The target is a putative bacteriophage protein from Serratia.

Target sequence: MSMSNIQLKLKRRCDFADMFVAGAFSKVVATKNDKGRWQLFGLSTAGNMAVFVEKARGDVREWSGLDYLAKFCANIGIEKWEVHARIK

Starting nanobody, numbered sequentially along its chain: QVQLVQSGGGLVQAGGSLRLSCAASVRLSSLLLVGWYRQAPGKQRELVADIFAGFLTFYADSGKGRFTISRDNAKNTVYLQMNRLKPEDTAVYYCHAVSRSSIKKGAWGQGTQVTVSS

Structure prediction before any mutation:
Amino acid sequence: MSMSNIQLKLKRRCDFADMFVAGAFSKVVATKNDKGRWQLFGLSTAGNMAVFVEKARGDVREWSGLDYLAKFCANIGIEKWEVHARIK
Amino acid sequence: QVQLVQSGGGLVQAGGSLRLSCAASVRLSSLLLVGWYRQAPGKQRELVADIFAGFLTFYADSGKGRFTISRDNAKNTVYLQMNRLKPEDTAVYYCHAVSRSSIKKGAWGQGTQVTVSS
């Protein structure tokens, strides 16, 4: 039984890119995890789903720097994204 | 791994207010999702309010306009301020959190009873 108001989903690069191109996200957000590494998610237009970029075997993909993340975004056509540098 | 310790419940008359607290064993900034659920007798546990990624706040319709979720990062504590309470708000309230490092599972607080008398 799902207890969360927002569904957390993992998608590999190609599926994430396909969702973006299809207009599935209202925003794309880069956020730091508790280990100081960047993660990227798209928030669904209805606001009820957050889709993280997956690496192999079901883990959330991480980037060590925003320049690497910017290259990833550019390669899949994401030209506008938010950076939440400080987690409140 | 994440431990959540709740406080602040009790008996209150209709129209009154309560603030529920949920103290986390980790910094709140390490949590992707933190929020409040409730379960009345014979009903399924339902969302009340949560904060996603430290900025995106959601409120269920049942408490919208009356309930406010907030946090104090210095105290690693999340609050639910409940105003204009109704007997229908009577339930066990649970805080819930999902870590940024492991999004597949969450942690639950122990629950606190809120009873609203008419």

All structures and outcomes here are computed, and no experiment backs them.

What happens if the nanobody takes F55->K in CDR2 and S101->A in CDR3? The pair is expected to hurt, and the model cannot place this design reliably. F55 had rested against the target's H84, while S101 only grazed its D34. Trading a flat ring for a flexible, charged chain may be the larger disturbance, but the swaps are not tested apart. The starting design stays.

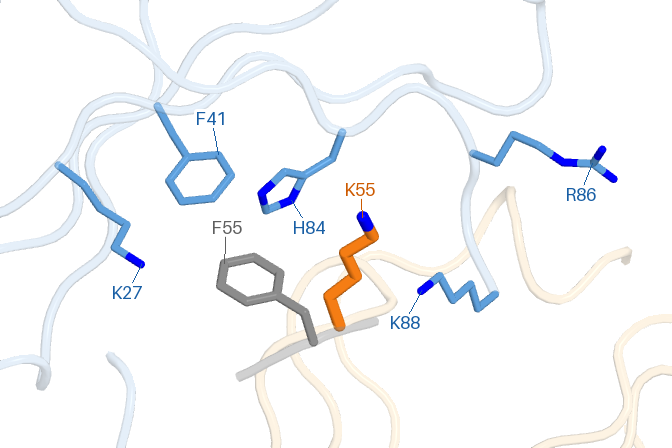
F55->K near the target's K27, H84 and R86, with the old side chain gray, the new one orange and target residues blue. Dashes in these pictures mark polar contacts in a single prediction; only those that persist from model to model count as bonds in the text.

How does the binder fare with G54->L in CDR2 and R100->S and S101->Q in CDR3? These swaps are expected to hurt, leaving its position on the target uncertain. R100 had hydrogen-bonded to the target's T31 and leaned on its N33, a reach serine lacks. Leucine also adds bulk where G54 skimmed the target's K88, so there is more than one suspect.

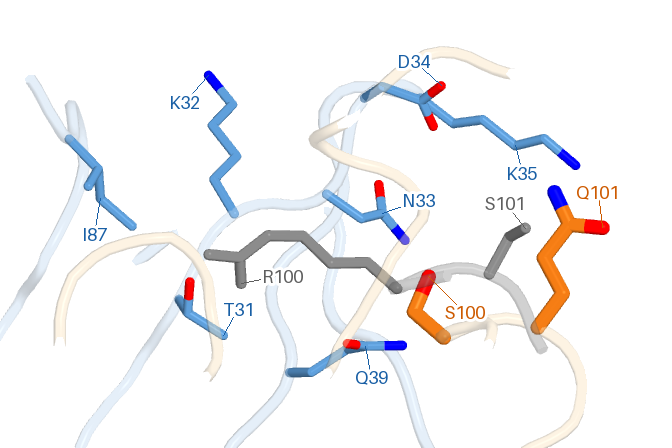
R100->S and S101->Q near the target's T31, N33 and D34.

What about acids in CDR3, with R100->E and S101->D? This design is also expected to hurt binding, and no dependable complex emerges. Glutamate cannot donate hydrogen bonds as arginine does, and both new negative charges would sit near the target's D34, which may repel them.

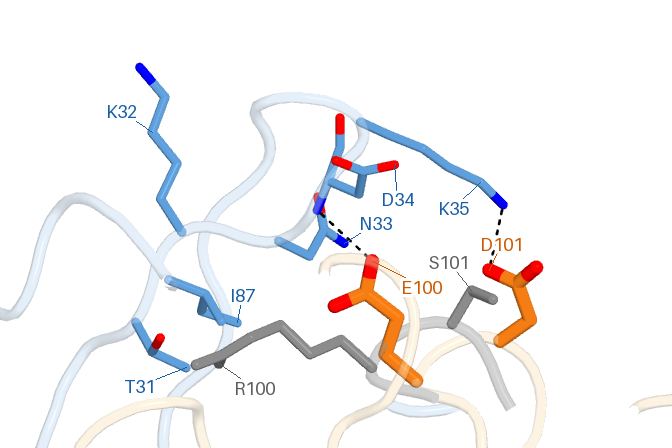
R100->E and S101->D beside the target's T31, N33 and D34.

Suppose the chemistry changes less, with F55->M and R100->K? The swaps are expected to hurt, again without a settled binding mode. Methionine is hydrophobic but has no ring to lay against the target's H84. Lysine is positive but lacks the broad hydrogen-bonding tip that arginine brought to the target's T31. At one position or both, shape seems to matter.

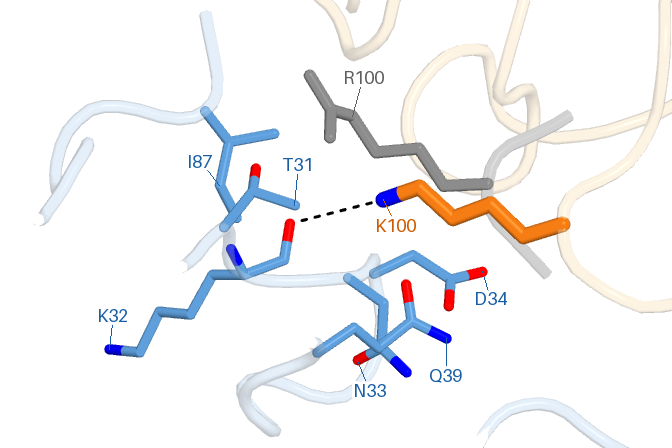
R100->K near the target's T31, N33 and Q39.

What follows from L33->R in CDR1 with G54->N in CDR2? Together they are expected to hurt, and the docking becomes unreliable. The binder's L33 had only brushed the target's S4 and I6, and G54 its K88, so lost contacts explain little. The larger polar side chains may simply not fit. The starting design is still the best design so far.

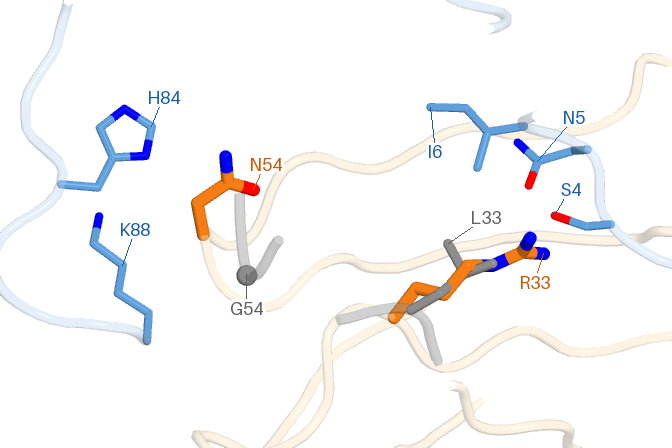
L33->R and G54->N, laid onto the earlier design's pose, near the target's S4, I6 and K88.

How do L32->M in CDR1 and F58->G in CDR2 play out? They are expected to help, and both carry forward. The binder's L32 had touched the target's L8 and F52, whereas methionine keeps only F52. Glycine gives up the contact that the binder's F58 made with the target's N5. These losses do not explain the gain, though they suggest the ring at 58 is dispensable.

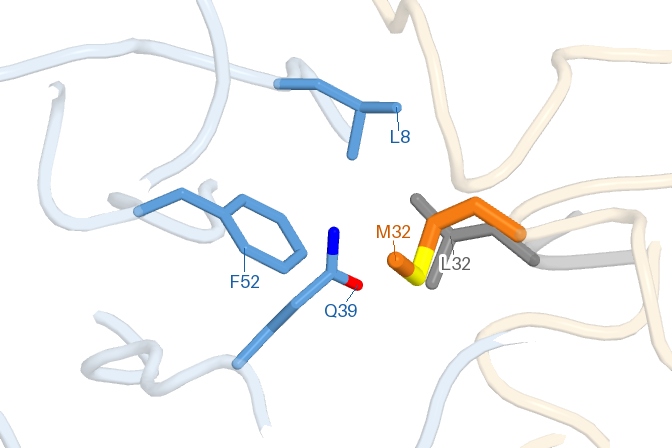
L32->M beside the target's L8 and F52.

What if M32->L restores the leucine while I103->K changes CDR3? This is expected to hurt badly, with no trustworthy placement, so neither swap is kept. I103 had nestled among the target's L8, L10 and V60, a hydrophobic patch where burying a charge should be costly. Since leucine at 32 worked in the starting design, lysine is the likelier cause.

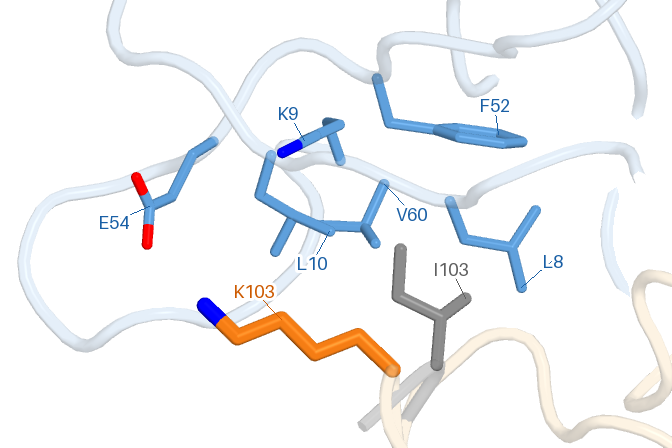
I103->K among the target's L8, L10, F52 and V60.

What does F55->W do on its own? It is expected to help, and this becomes the best design so far. Tryptophan still lies against the target's H84 and adds a hydrogen bond to it, which phenylalanine cannot make. With the earlier lysine and methionine designs, this suggests that position 55 suits an aromatic ring.

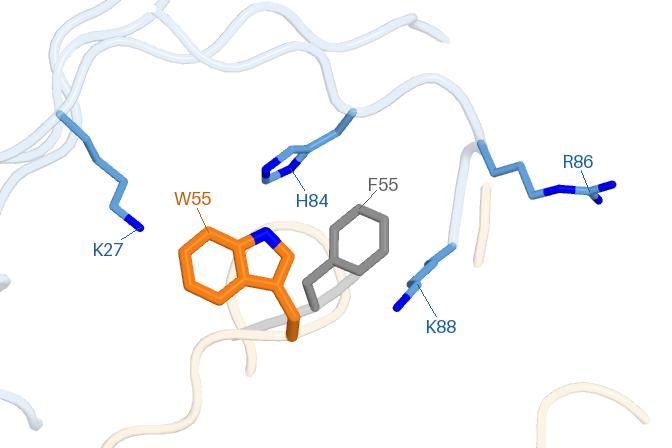
F55->W near the target's H84, K27 and R86.

And the single swap F52->L in the binder's CDR2? It is expected to make little difference and is not kept. The phenylalanine had touched the target's I6, L8, F41, A50 and F52, of which leucine retains I6 and F41. Elsewhere, the binder's Y59 loses a backbone hydrogen bond to the target's S4. Despite these losses, a smaller hydrophobic residue appears to be enough here.

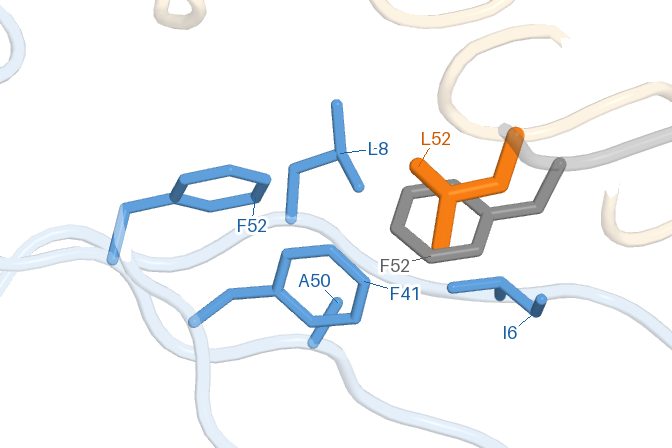
The binder's F52->L among the target's I6, L8, F41, A50 and F52.

Where do V34->M in CDR1 and I103->V and K104->R in CDR3 lead? The combination is expected to hurt and is set aside. The binder's residue 34 makes no lasting target contact either way. Valine at 103 keeps the target's L8, L10 and V60 but no longer reaches its F52, and arginine loses the hydrogen bond from K104 to the target's G58 backbone. Either loss could contribute.

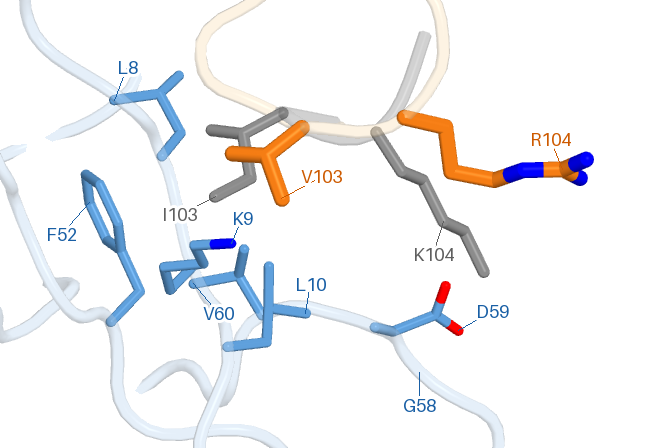
I103->V and K104->R near the target's L8, L10, F52, G58 and V60.

What happens when F52->L comes with A53->W in CDR2 and S102->N in CDR3? The trio is expected to help, and all three carry forward. The binder shifts on the target. Where alanine had no lasting contact, W53 meets the target's F41, F52 and I87, while the binder's L52 only skims the target's I6 and A50. Serine at 102 had hardly reached the target's D59, but asparagine hydrogen-bonds to it and to the R57 backbone.

In the new arrangement, the binder's G54 forms a backbone hydrogen bond with the target's K88, and W55 loses its hydrogen bond to H84. As F52->L alone was neutral, the new ring and the new polar contacts plausibly supply the gain, in unknown shares.

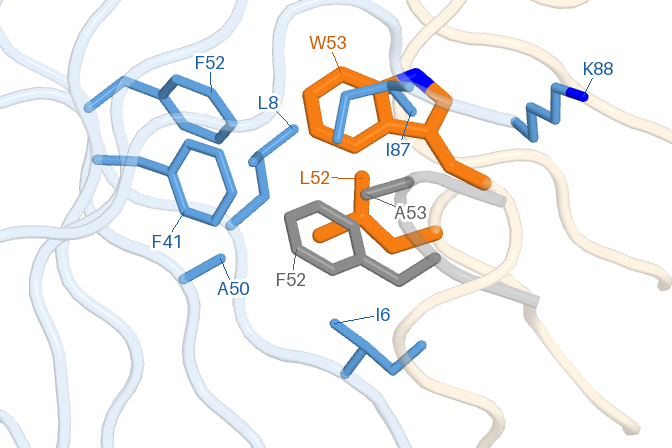
F52->L and A53->W near the target's I6, F41, A50, F52 and I87.

How does this design respond to W53->A, R100->Y and K104->G? They are expected to hurt severely, and a credible complex no longer forms in the model. Alanine removes the ring from the target's F41, F52 and I87. Tyrosine replaces an arginine that hydrogen-bonded to the target's Q39 and K32 backbone, and glycine removes the side chain lying along its R57 and G58. With so much disturbed, no single swap can be blamed.

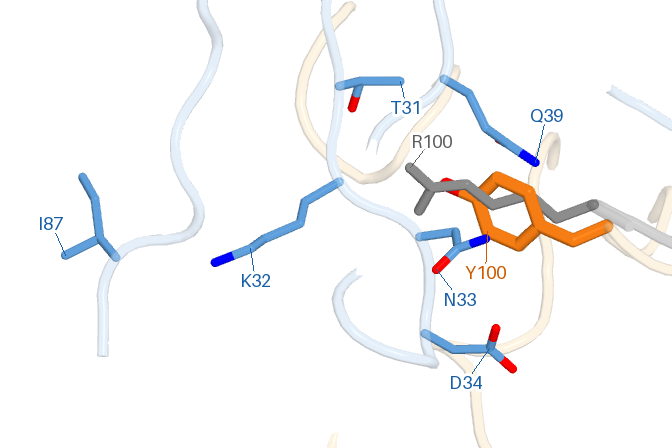
R100->Y near the target's K32, N33 and Q39.

What comes of L56->R and T57->A in CDR2? They are expected to hurt a great deal, leaving the binding mode unresolved. L56 had fitted against the target's I6, L43 and N48, a largely hydrophobic spot that probably resists a charge. T57 hydrogen-bonded to the target's N48 through its backbone, which alanine could also do, so any cost there may be indirect.

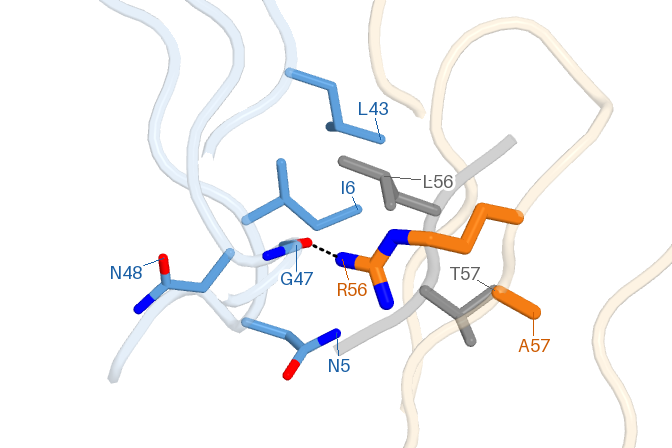
L56->R and T57->A near the target's I6, L43 and N48.

What if T57->L, R100->Y and S101->L are made together? This design is expected to hurt binding greatly and cannot be docked with confidence. R100's hydrogen bonds are again at stake. The binder's T57 and S101 had bonded through their backbones to the target's N48 and V60, respectively, and bulkier leucines may hinder such close approaches. The best design so far is unchanged.

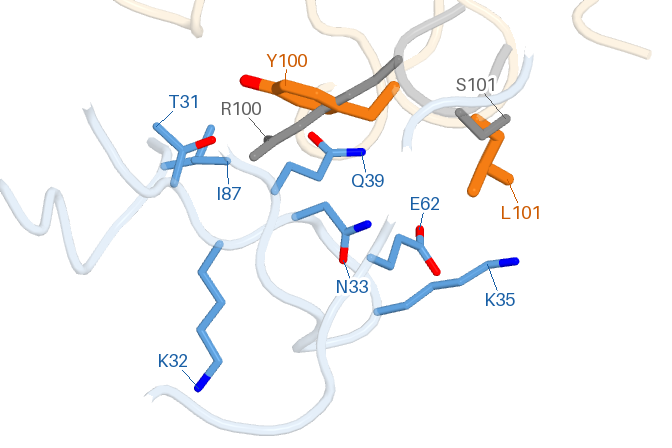
R100->Y and S101->L near the target's K32, N33, Q39 and E62.

What is the effect of N102->T and K104->R in CDR3? Both carry forward, as the pair is expected to help. Threonine keeps the hydrogen bond to the target's D59 and bonds to the backbone of G58 instead of R57. Arginine, where lysine merely lay along the loop, now hydrogen-bonds to that R57 backbone and forms a salt bridge with D59. K104->R appeared earlier in a design that fared worse, so its value may depend on its neighbours or on the shifted binder.

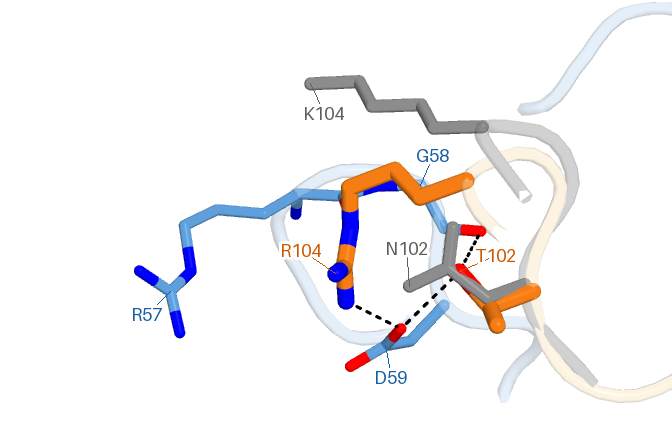
N102->T and K104->R beside the target's R57, G58 and D59.

How about S99->D and K105->V, also in CDR3? They are expected to hurt sharply and are discarded. Neither position holds a contact with the target before or after, so direct contacts do not explain this. Elsewhere, the binder's W55 leaves the target's V29 and L43 and picks up F41. A change in loop shape or the more negative charge could be responsible.

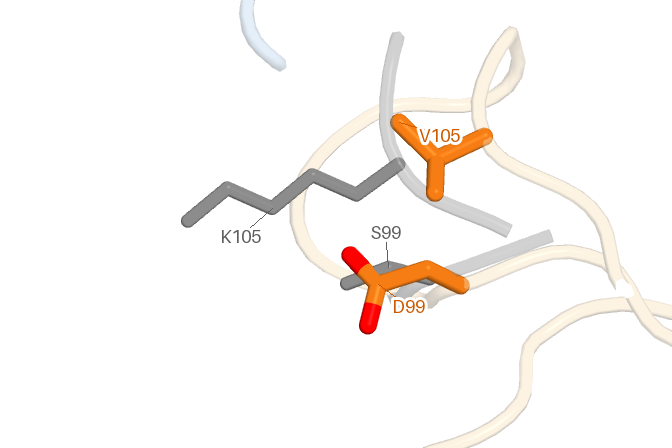
S99->D and K105->V, with no target residue close enough to be drawn.

What do T57->I in CDR2 and I103->V in CDR3 bring? They are expected to hurt heavily, and the model finds no secure fit. I103 had touched the target's L10 and G58 and shared a backbone hydrogen bond with G58, and the shorter valine may fill that space less well. Isoleucine at 57 replaces a hydroxyl with hydrophobic bulk beside the backbone bond to the target's N48.

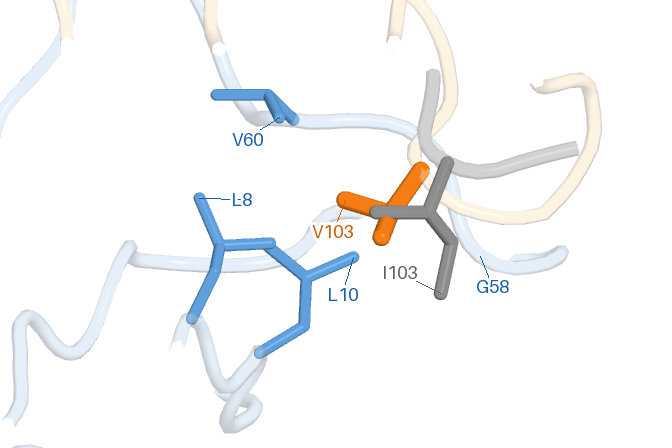
I103->V near the target's L8, L10, G58 and V60.

And T57->I combined with T102->N and K105->V? This set is expected to hurt considerably, so it is not kept. The binder's residue 57 loses its backbone hydrogen bond to the target's N48 and only brushes I6. Asparagine at 102 still bonds to the target's D59 but not to the G58 backbone, and residue 105 remains out of contact. Every design that replaces T57 fares much worse, though none changes it alone.

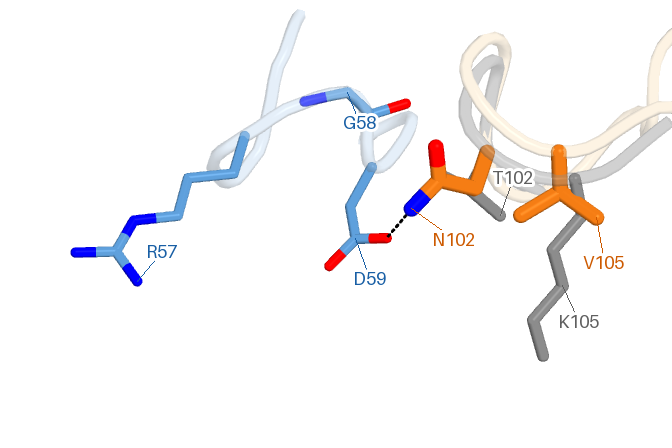
T102->N and K105->V near the target's R57, G58 and D59.

The best design overall carries L32->M, F52->L, A53->W, F55->W, F58->G, S102->T and K104->R. It is predicted to bind far better than the starting nanobody, with a confidently modelled interface.

Final sequence: QVQLVQSGGGLVQAGGSLRLSCAASVRLSSLMLVGWYRQAPGKQRELVADILWGWLTGYADSGKGRFTISRDNAKNTVYLQMNRLKPEDTAVYYCHAVSRSTIRKGAWGQGTQVTVSS

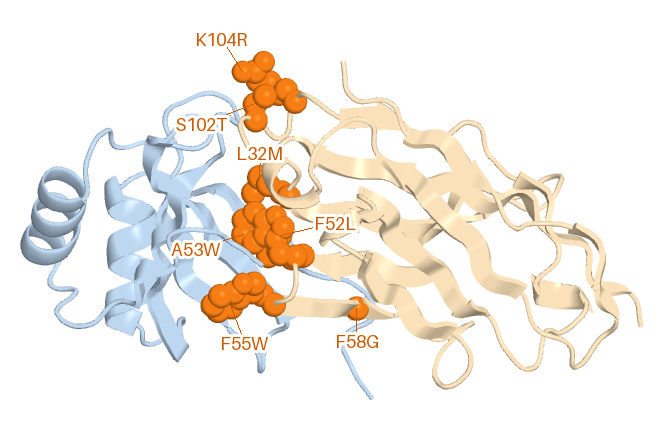
The whole final complex, with the target pale blue, the binder pale orange and side chains that differ from the start as orange spheres.

So what does this target want from a binder? The predictions favor hydrophobic side chains across its strands: M32 against the target's L8, F52 and V60, L56 against its I6 and L43, and I103 against its L10. They favor large aromatic rings in CDR2, with W53 on the target's F41, F52 and I87, and W55 on its V29, L43, H84 and I87.

Around these, they favor polar partners in CDR3: R100 for the target's T31, K32 and Q39, and T102 and R104 for its loop from R57 to D59. The small binder residues G54, T57 and S101 seem worth keeping where their backbones hydrogen-bond to the target.

Most of the warnings come from combined swaps and are therefore less certain. The predictions disfavor charges at binder positions 33, 56 and 103, a non-aromatic residue at 55, a shorter side chain at 103, acids at 99 to 101, and replacing T57, R100 or K105.